# Side-chain substitutions in a minibinder against a winged helix-turn-helix regulator

The starting design is an 87-residue minibinder that lays its second and third helices against a winged helix-turn-helix transcriptional regulator from a Chloroflexota bacterium. All structures and outcomes described here are computed predictions, and none has been measured.

Target sequence: MPKHSDSGGHHHLRSRDLQLPNDQELLNVIRIFQALSDLTRAKVIFALTQGERSVNEIAAIVGASPSSVSHHLRRLRDAGLVEYHRHGNQIFYSIEDVHIAAILEEAQHHTEHTQFSAVHRAKRK

Starting binder: MERLEVVARMAEEFIELLREDGDDSREARFIERVARKAAEERSPRSGLLILRFLVRQVERYLERSGPPHAPEWAEALRRSKEFLEEQ

This is the structural model for those sequences.
Amino acid sequence: MPKHSDSGGHHHLRSRDLQLPNDQELLNVIRIFQALSDLTRAKVIFALTQGERSVNEIAAIVGASPSSVSHHLRRLRDAGLVEYHRHGNQIFYSIEDVHIAAILEEAQHHTEHTQFSAVHRAKRK
Amino acid sequence: MERLEVVARMAEEFIELLREDGDDSREARFIERVARKAAEERSPRSGLLILRFLVRQVERYLERSGPPHAPEWAEALRRSKEFLEEQ
Repeated sequence: MPKHSDSGGHHHLRSRDLQLPNDQELLNVIRIFQALSDLTRAKVIFALTQGERSVNEIAAIVGASPSSVSHHLRRLRDAGLVEYHRHGNQIFYSIEDVHIAAILEEAQHHTEHTQFSAVHRAKRK
Repeated sequence: MERLEVVARMAEEFIELLREDGDDSREARFIERVARKAAEERSPRSGLLILRFLVRQVERYLERSGPPHAPEWAEALRRSKEFLEEQ
């Protein structure tokens, strides 16, 4: 039996709708945010926003075990956010896309300003 | 566009300063990578975003302990910060 198909014609659209990213572009944005939605994983990627680091260096910065950091790095690499390369006999991780590092730095900078305003509001009851 | 050409020129200046220093540290290589990305940007908005990030990384790099930095670093940094404030 054919599907019912009478929708769409009743909705009055304006002549120019908002320009949305296509679905694939939006899913890629969602993947970035999903990769950042874990506190430890966020700490891992922030440790990389200022340069490349080994797993042990990241673990020391983040305060997590090397095995936990390696797990998070695998998740971030699968999301296309970090890469690694060999330098001597060590493996170093870095931000794969500098745009992501720049966005995270801007967000951090913005929250420092907002955090100052929020502290003043929190003292007011 | 004119803004994008300014971004690229400023980024290339930092690359030249890094090359002249000959610093092979991981920190210097990261700044060069950011600067090259800023110079490659094809969108003024993205170029300005990366340049702003670059300027912060240069500030941190120059604040690290070490020999006094050449005046060219401070001048390039000042020009980039002034440009960004006008945007």

On binder helix 2, R26, R29 and R33 form salt bridges with target E57, E52 and E83, respectively, while F30 rests on target T49, Q50 and G51. Binder V34, K37 and I50 gather around target V98. Along helix 3, binder L49, F53, R56 and R60 follow the target helix bearing A102, E105, E106 and H109.

Each design is compared with the parent sequence, the best one so far, from which it is made. Substitutions are always in the binder, and target residues are labelled as such.

## The target helix and its acidic surroundings

I50M leaves predicted binding essentially unchanged and is not retained. Methionine lies against target V98 and H99 as isoleucine does, suggesting that either hydrophobic side chain can fill this space.

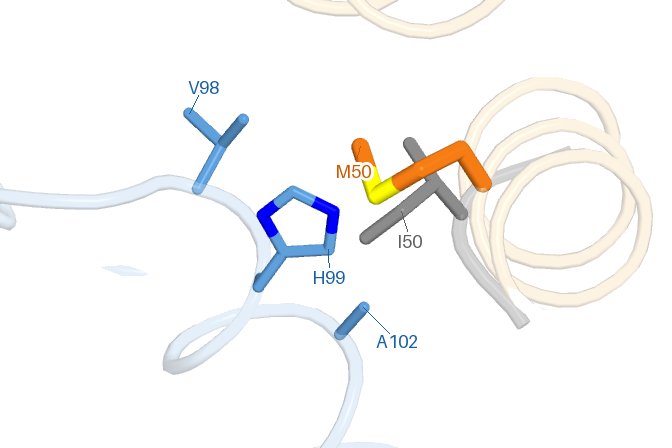
I50M beside target V98, H99 and A102, with the old side chain gray, the new one orange and target residues blue. Throughout, dashed lines are the polar contacts of just the one model drawn; the description keeps to bonds found in a majority of the models.

R26D with Q57E is expected to hurt greatly. In the parent sequence, R26 pairs with target E57 and rests on target E52 and F92, while Q57 grazes target T49, Q50 and E105. The variant cannot be placed reliably, so repulsion between its new carboxylates and the acidic surface is only an inference.

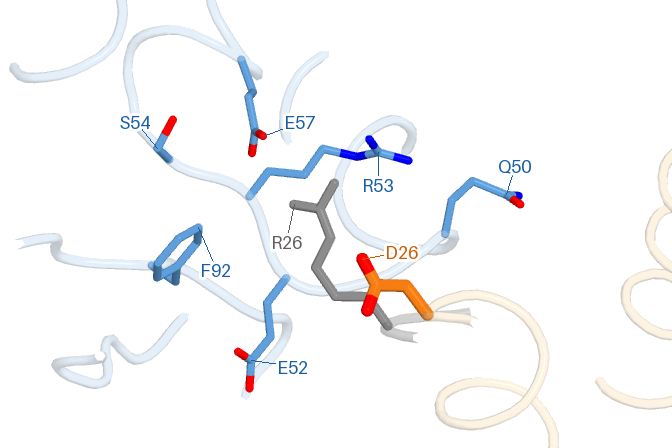
R26D near target E52, E57 and F92.

L49M with R52F reduces predicted binding. It replaces a leucine lying on target A102 and E106 and an arginine just within reach of that glutamate. No dependable binding arrangement emerges, leaving the cause unresolved.

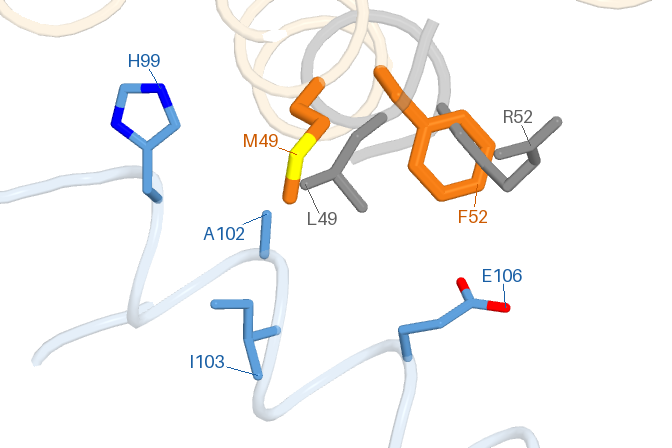
L49M and R52F near target A102, I103 and E106.

F30W with F53Y is expected to help, and both enter the parent sequence. On helix 3, Y53 keeps the ring contacts with target V98, A101, A102 and E105 and adds a hydrogen bond to the backbone of target T49. W30 retains only target G51 among its former partners. The tyrosine hydroxyl is a plausible source of the gain, although neither substitution is tested alone.

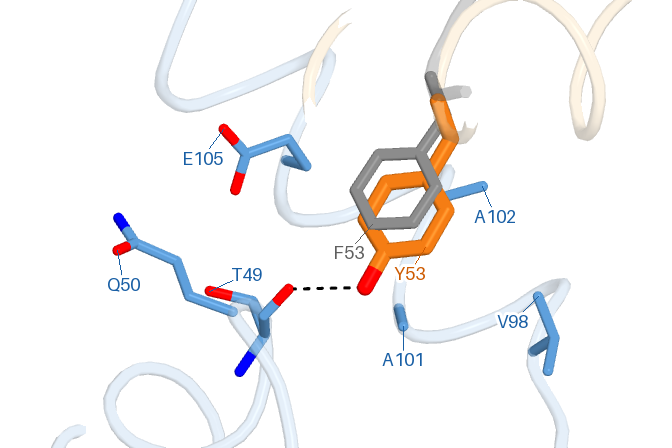
F53Y among target T49, V98, A101, A102 and E105.

## Helix 2 and its neighbours

Predicted binding is reduced by R33I with E41Y. R33 pairs with target E83 and hydrogen-bonds to target S94 and the backbone of target I95 and E96, whereas isoleucine only brushes target V98. In the binder loop, Y41 still touches target H99 but lacks the glutamate's hydrogen bond. Either loss of polar bonding could contribute.

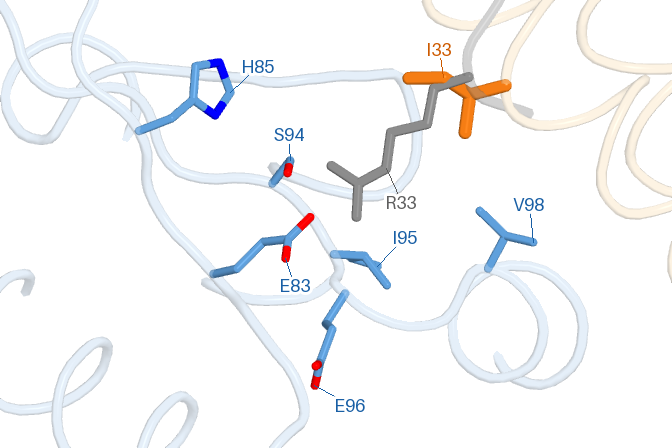
R33I near target E83, S94, I95, E96 and V98.

K37A improves predicted binding and is carried forward. Alanine stays against target V98 but no longer reaches target H99, and binder E41 also loses its packing there. These contacts do not explain the gain, though a small, helix-favoring residue may suit the spot better than a flexible, charged one.

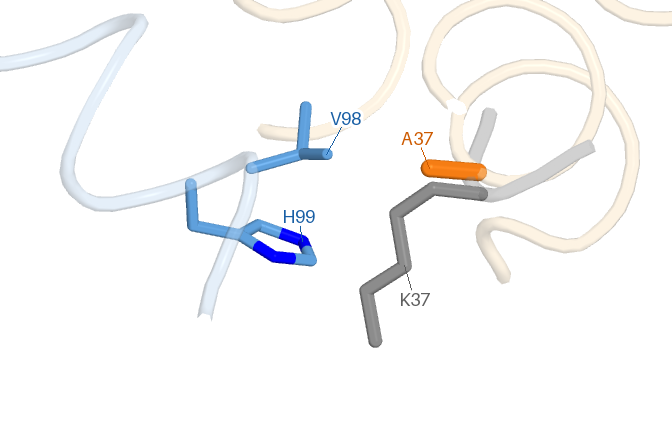
K37A beside target V98 and H99.

R26K with Y53R sharply reduces predicted binding, and the binder's placement becomes uncertain. Lysine keeps the charge that faces target E57 but lacks arginine's broad hydrogen-bonding group. Arginine at 53 removes the ring covering target V98, A101 and A102. Positive charge alone appears insufficient at one or both sites.

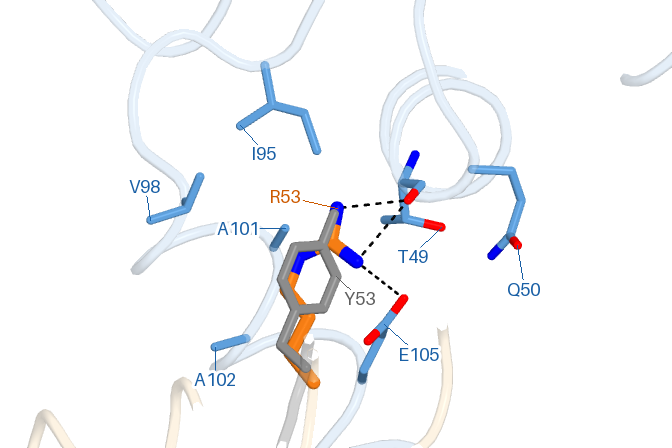
Y53R among target T49, V98, A101, A102 and E105.

R29T with V34W is expected to hurt considerably. Threonine gives up the salt bridge to target E52. Tryptophan still meets target V98, but binder A37 loses that contact and R33 loses its bond to the backbone of target E96. The missing charge, crowding by the large ring, or both may be responsible.

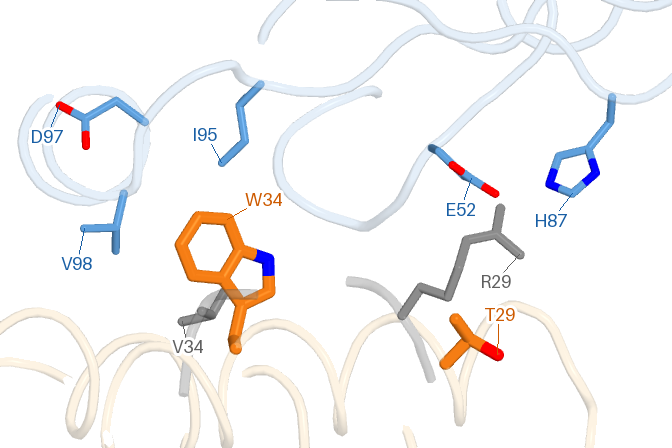
V34W and R29T near target E52, H87 and V98.

## Helix 3 along the target helix

With I50G, predicted binding is greatly reduced. Glycine has no side chain to cover target V98 and H99, and the binder shifts, breaking the salt bridges from R29 and R33 to target E52 and E83. Hydrophobic bulk at 50 therefore seems to help hold helix 2 in register as well.

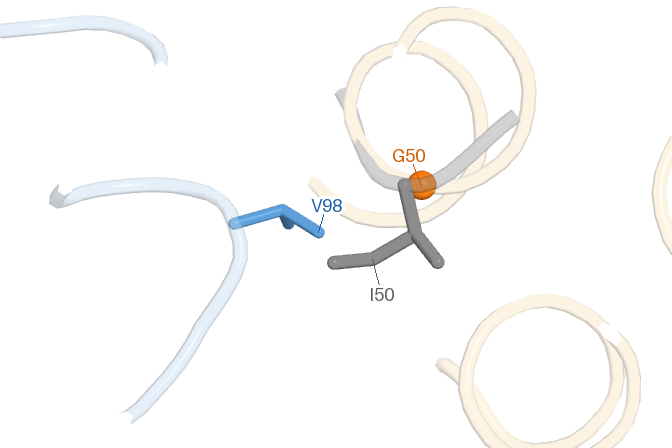
I50G beside target V98, with the old binder laid onto the new pose.

R60G makes little difference to predicted binding, and the parent sequence stands. Contact with target Q50 and a salt bridge to target E105 disappear. Binder R56 now leans on that glutamate, which may compensate.

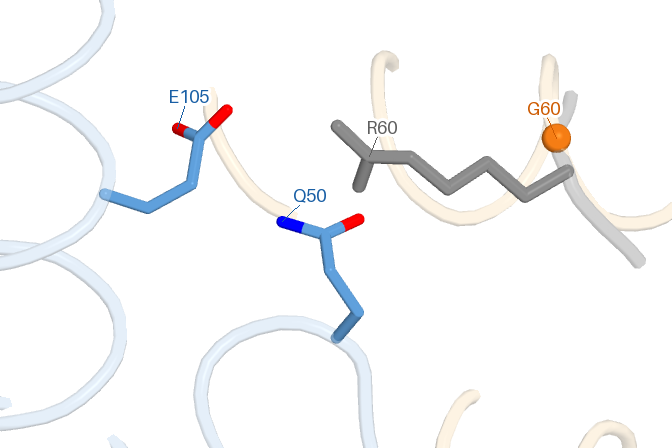
R60G near target Q50 and E105.

Predicted binding is improved by V34I with I50L, and both are retained. Leucine preserves the contacts with target V98 and H99. I34 only skims target V98 and A37 leaves it, but W30 now reaches it. Binder R52 gains a salt bridge to target E106, and R56 settles against target E105. The benefit may come from a better overall fit and cannot be assigned to either substitution.

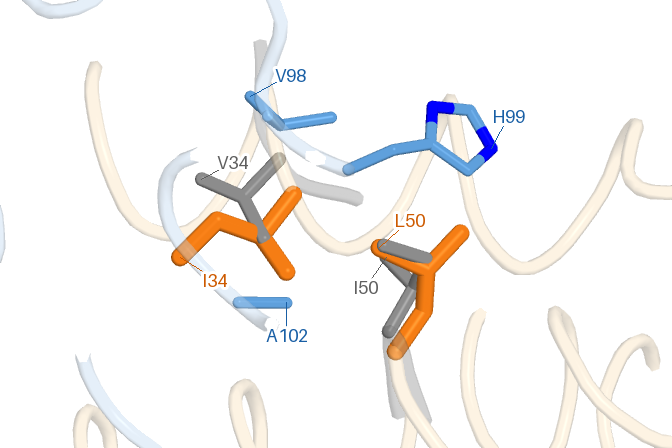
I50L and V34I around target V98, H99 and A102.

L50S with R56P is expected to hurt severely. Small, polar serine scarcely reaches target V98, while proline abandons target E105, E106 and H109 and may distort helix 3. The binder moves, and R33 trades target E83 for target E52. The displacement recalls I50G, although proline could also cause it.

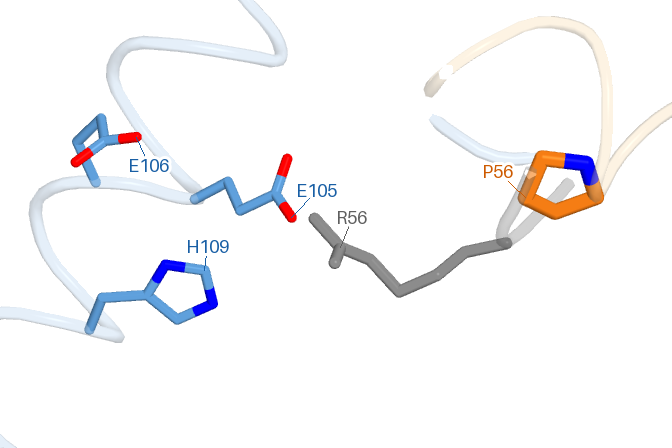
R56P near target E105, E106 and H109.

## The edge around target Q50 and E52

E27R with R60T leaves predicted binding about level, so neither is kept. On helix 2, R27 adds a hydrogen bond to the backbone of target Q50, where glutamate had no stable contact. T60 loses arginine's hydrogen bond to the same residue. The effects may cancel, or both may be small.

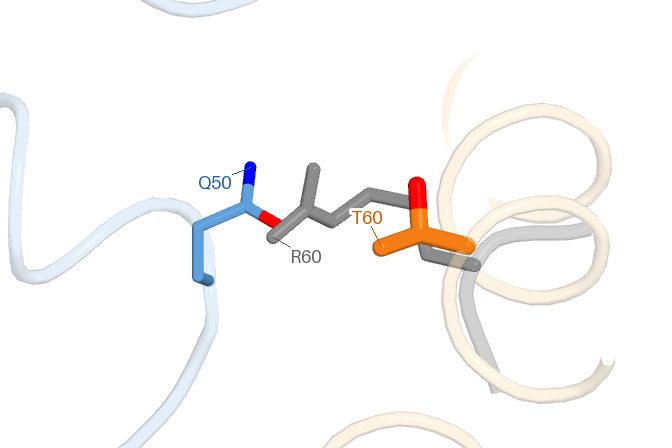
R60T beside target Q50.

S43E with R60T is expected neither to help nor to hurt, and the parent sequence stays. Loop position 43 makes no lasting target contact with either side chain, and T60 lets go of target Q50. Together with R60G, this suggests that arginine at 60 is dispensable.

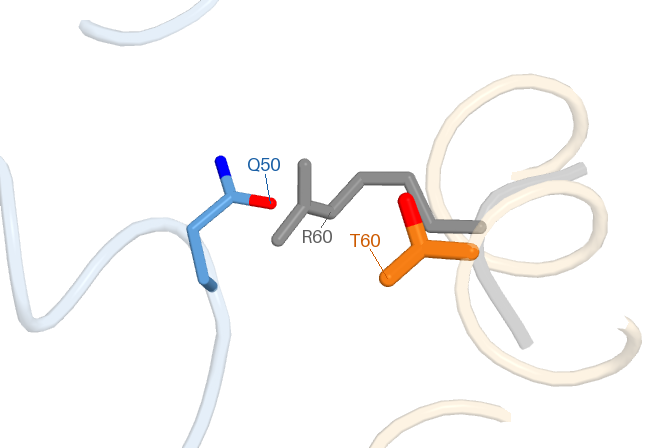
R60T and target Q50.

R26P with L49H lowers predicted binding. Proline still lies against target E52 and F92 but forms neither the salt bridge to target E57 nor the hydrogen bond to the backbone of target E52. Histidine makes only glancing contact with target A102, and binder R52 loses its pairing with target E106. New contacts, including a hydrogen bond from binder D24 to target H87, apparently do not make up the difference.

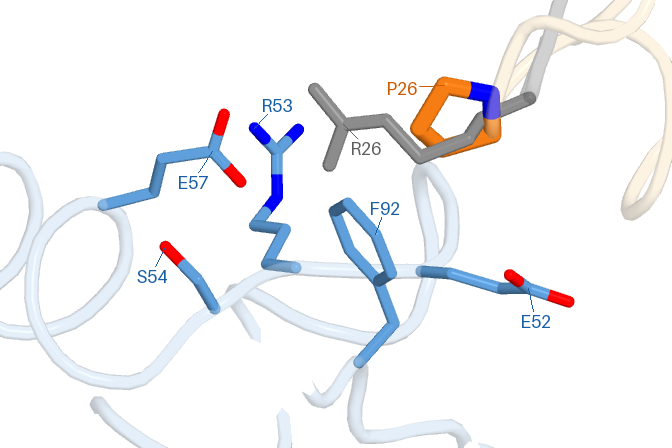
R26P near target E52, E57 and F92.

## The region around target E83 and V98

R33A with L50M is expected to hurt. Alanine cannot bond to target E83 or the backbone of target E96, while methionine keeps target V98 and H99 and adds target A102. Since methionine at 50 is neutral in the starting design, losing R33 is the likelier cause, though giving up leucine may also matter.

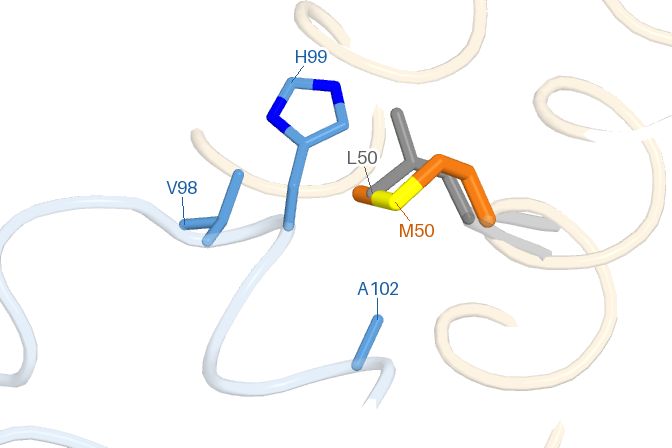
L50M beside target V98, H99 and A102.

Predicted binding falls steeply for R33N with Y53S. The shorter, neutral asparagine loses the bonds to target E83 and E96. Serine touches target A102 and hydrogen-bonds to target E105, but no longer reaches target T49 or A101, and binder R56 loses its salt bridge to target E105. Weakening both helices' contacts at once may explain the size of the drop.

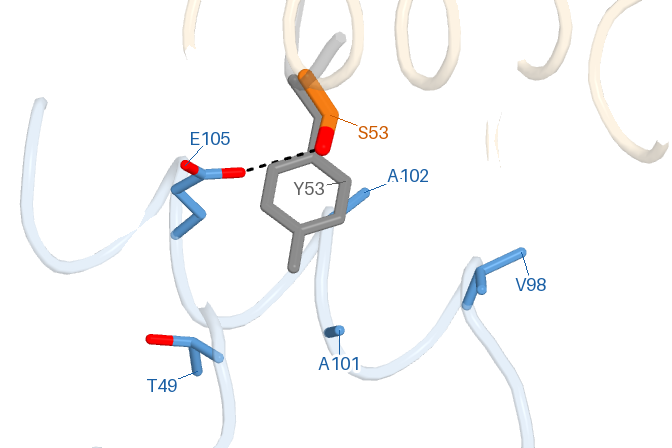
Y53S among target T49, A101, A102 and E105.

## The interface as a whole

The best design carries F30W, V34I, K37A, I50L and F53Y, and its predicted binding is greatly improved over the start, with a confidently modelled interface.

Final binder: MERLEVVARMAEEFIELLREDGDDSREARWIERIARAAAEERSPRSGLLLLRYLVRQVERYLERSGPPHAPEWAEALRRSKEFLEEQ

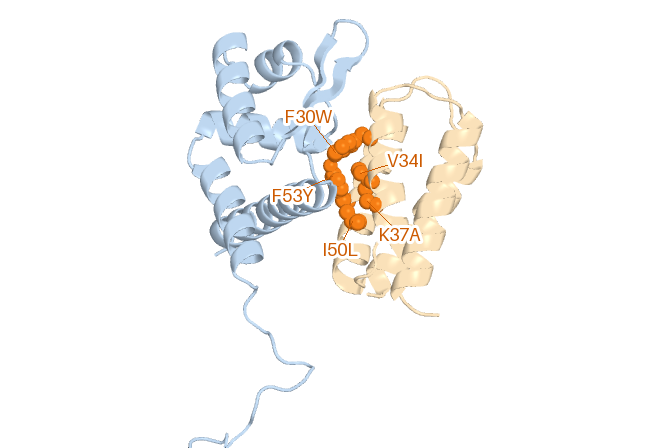
The final complex, with the target pale blue, the binder pale orange and side chains that differ from the start as orange spheres.

The predictions favor a hydrophobic centre over target V98, H99, A101 and A102. Binder position 50 needs a substantial nonpolar side chain, with leucine alongside I34 the best combination tried. Position 53 suits an aromatic ring, particularly a tyrosine that reaches the backbone of target T49, accompanied by W30. Alanine is preferred to lysine at 37, and leucine is best kept at 49.

Around this centre, the predictions favor arginines at binder positions 26, 29, 33, 52 and 56, facing the target's glutamates, although this evidence comes from paired substitutions. Positions 27, 43 and 60 appear tolerant. The clearest change to avoid is stripping the side chain from 50. The paired designs also argue against acidic residues at 26 and 57, shorter neutral residues at 33, a bulky ring at 34, loss of the ring at 53, and proline in either contacting helix.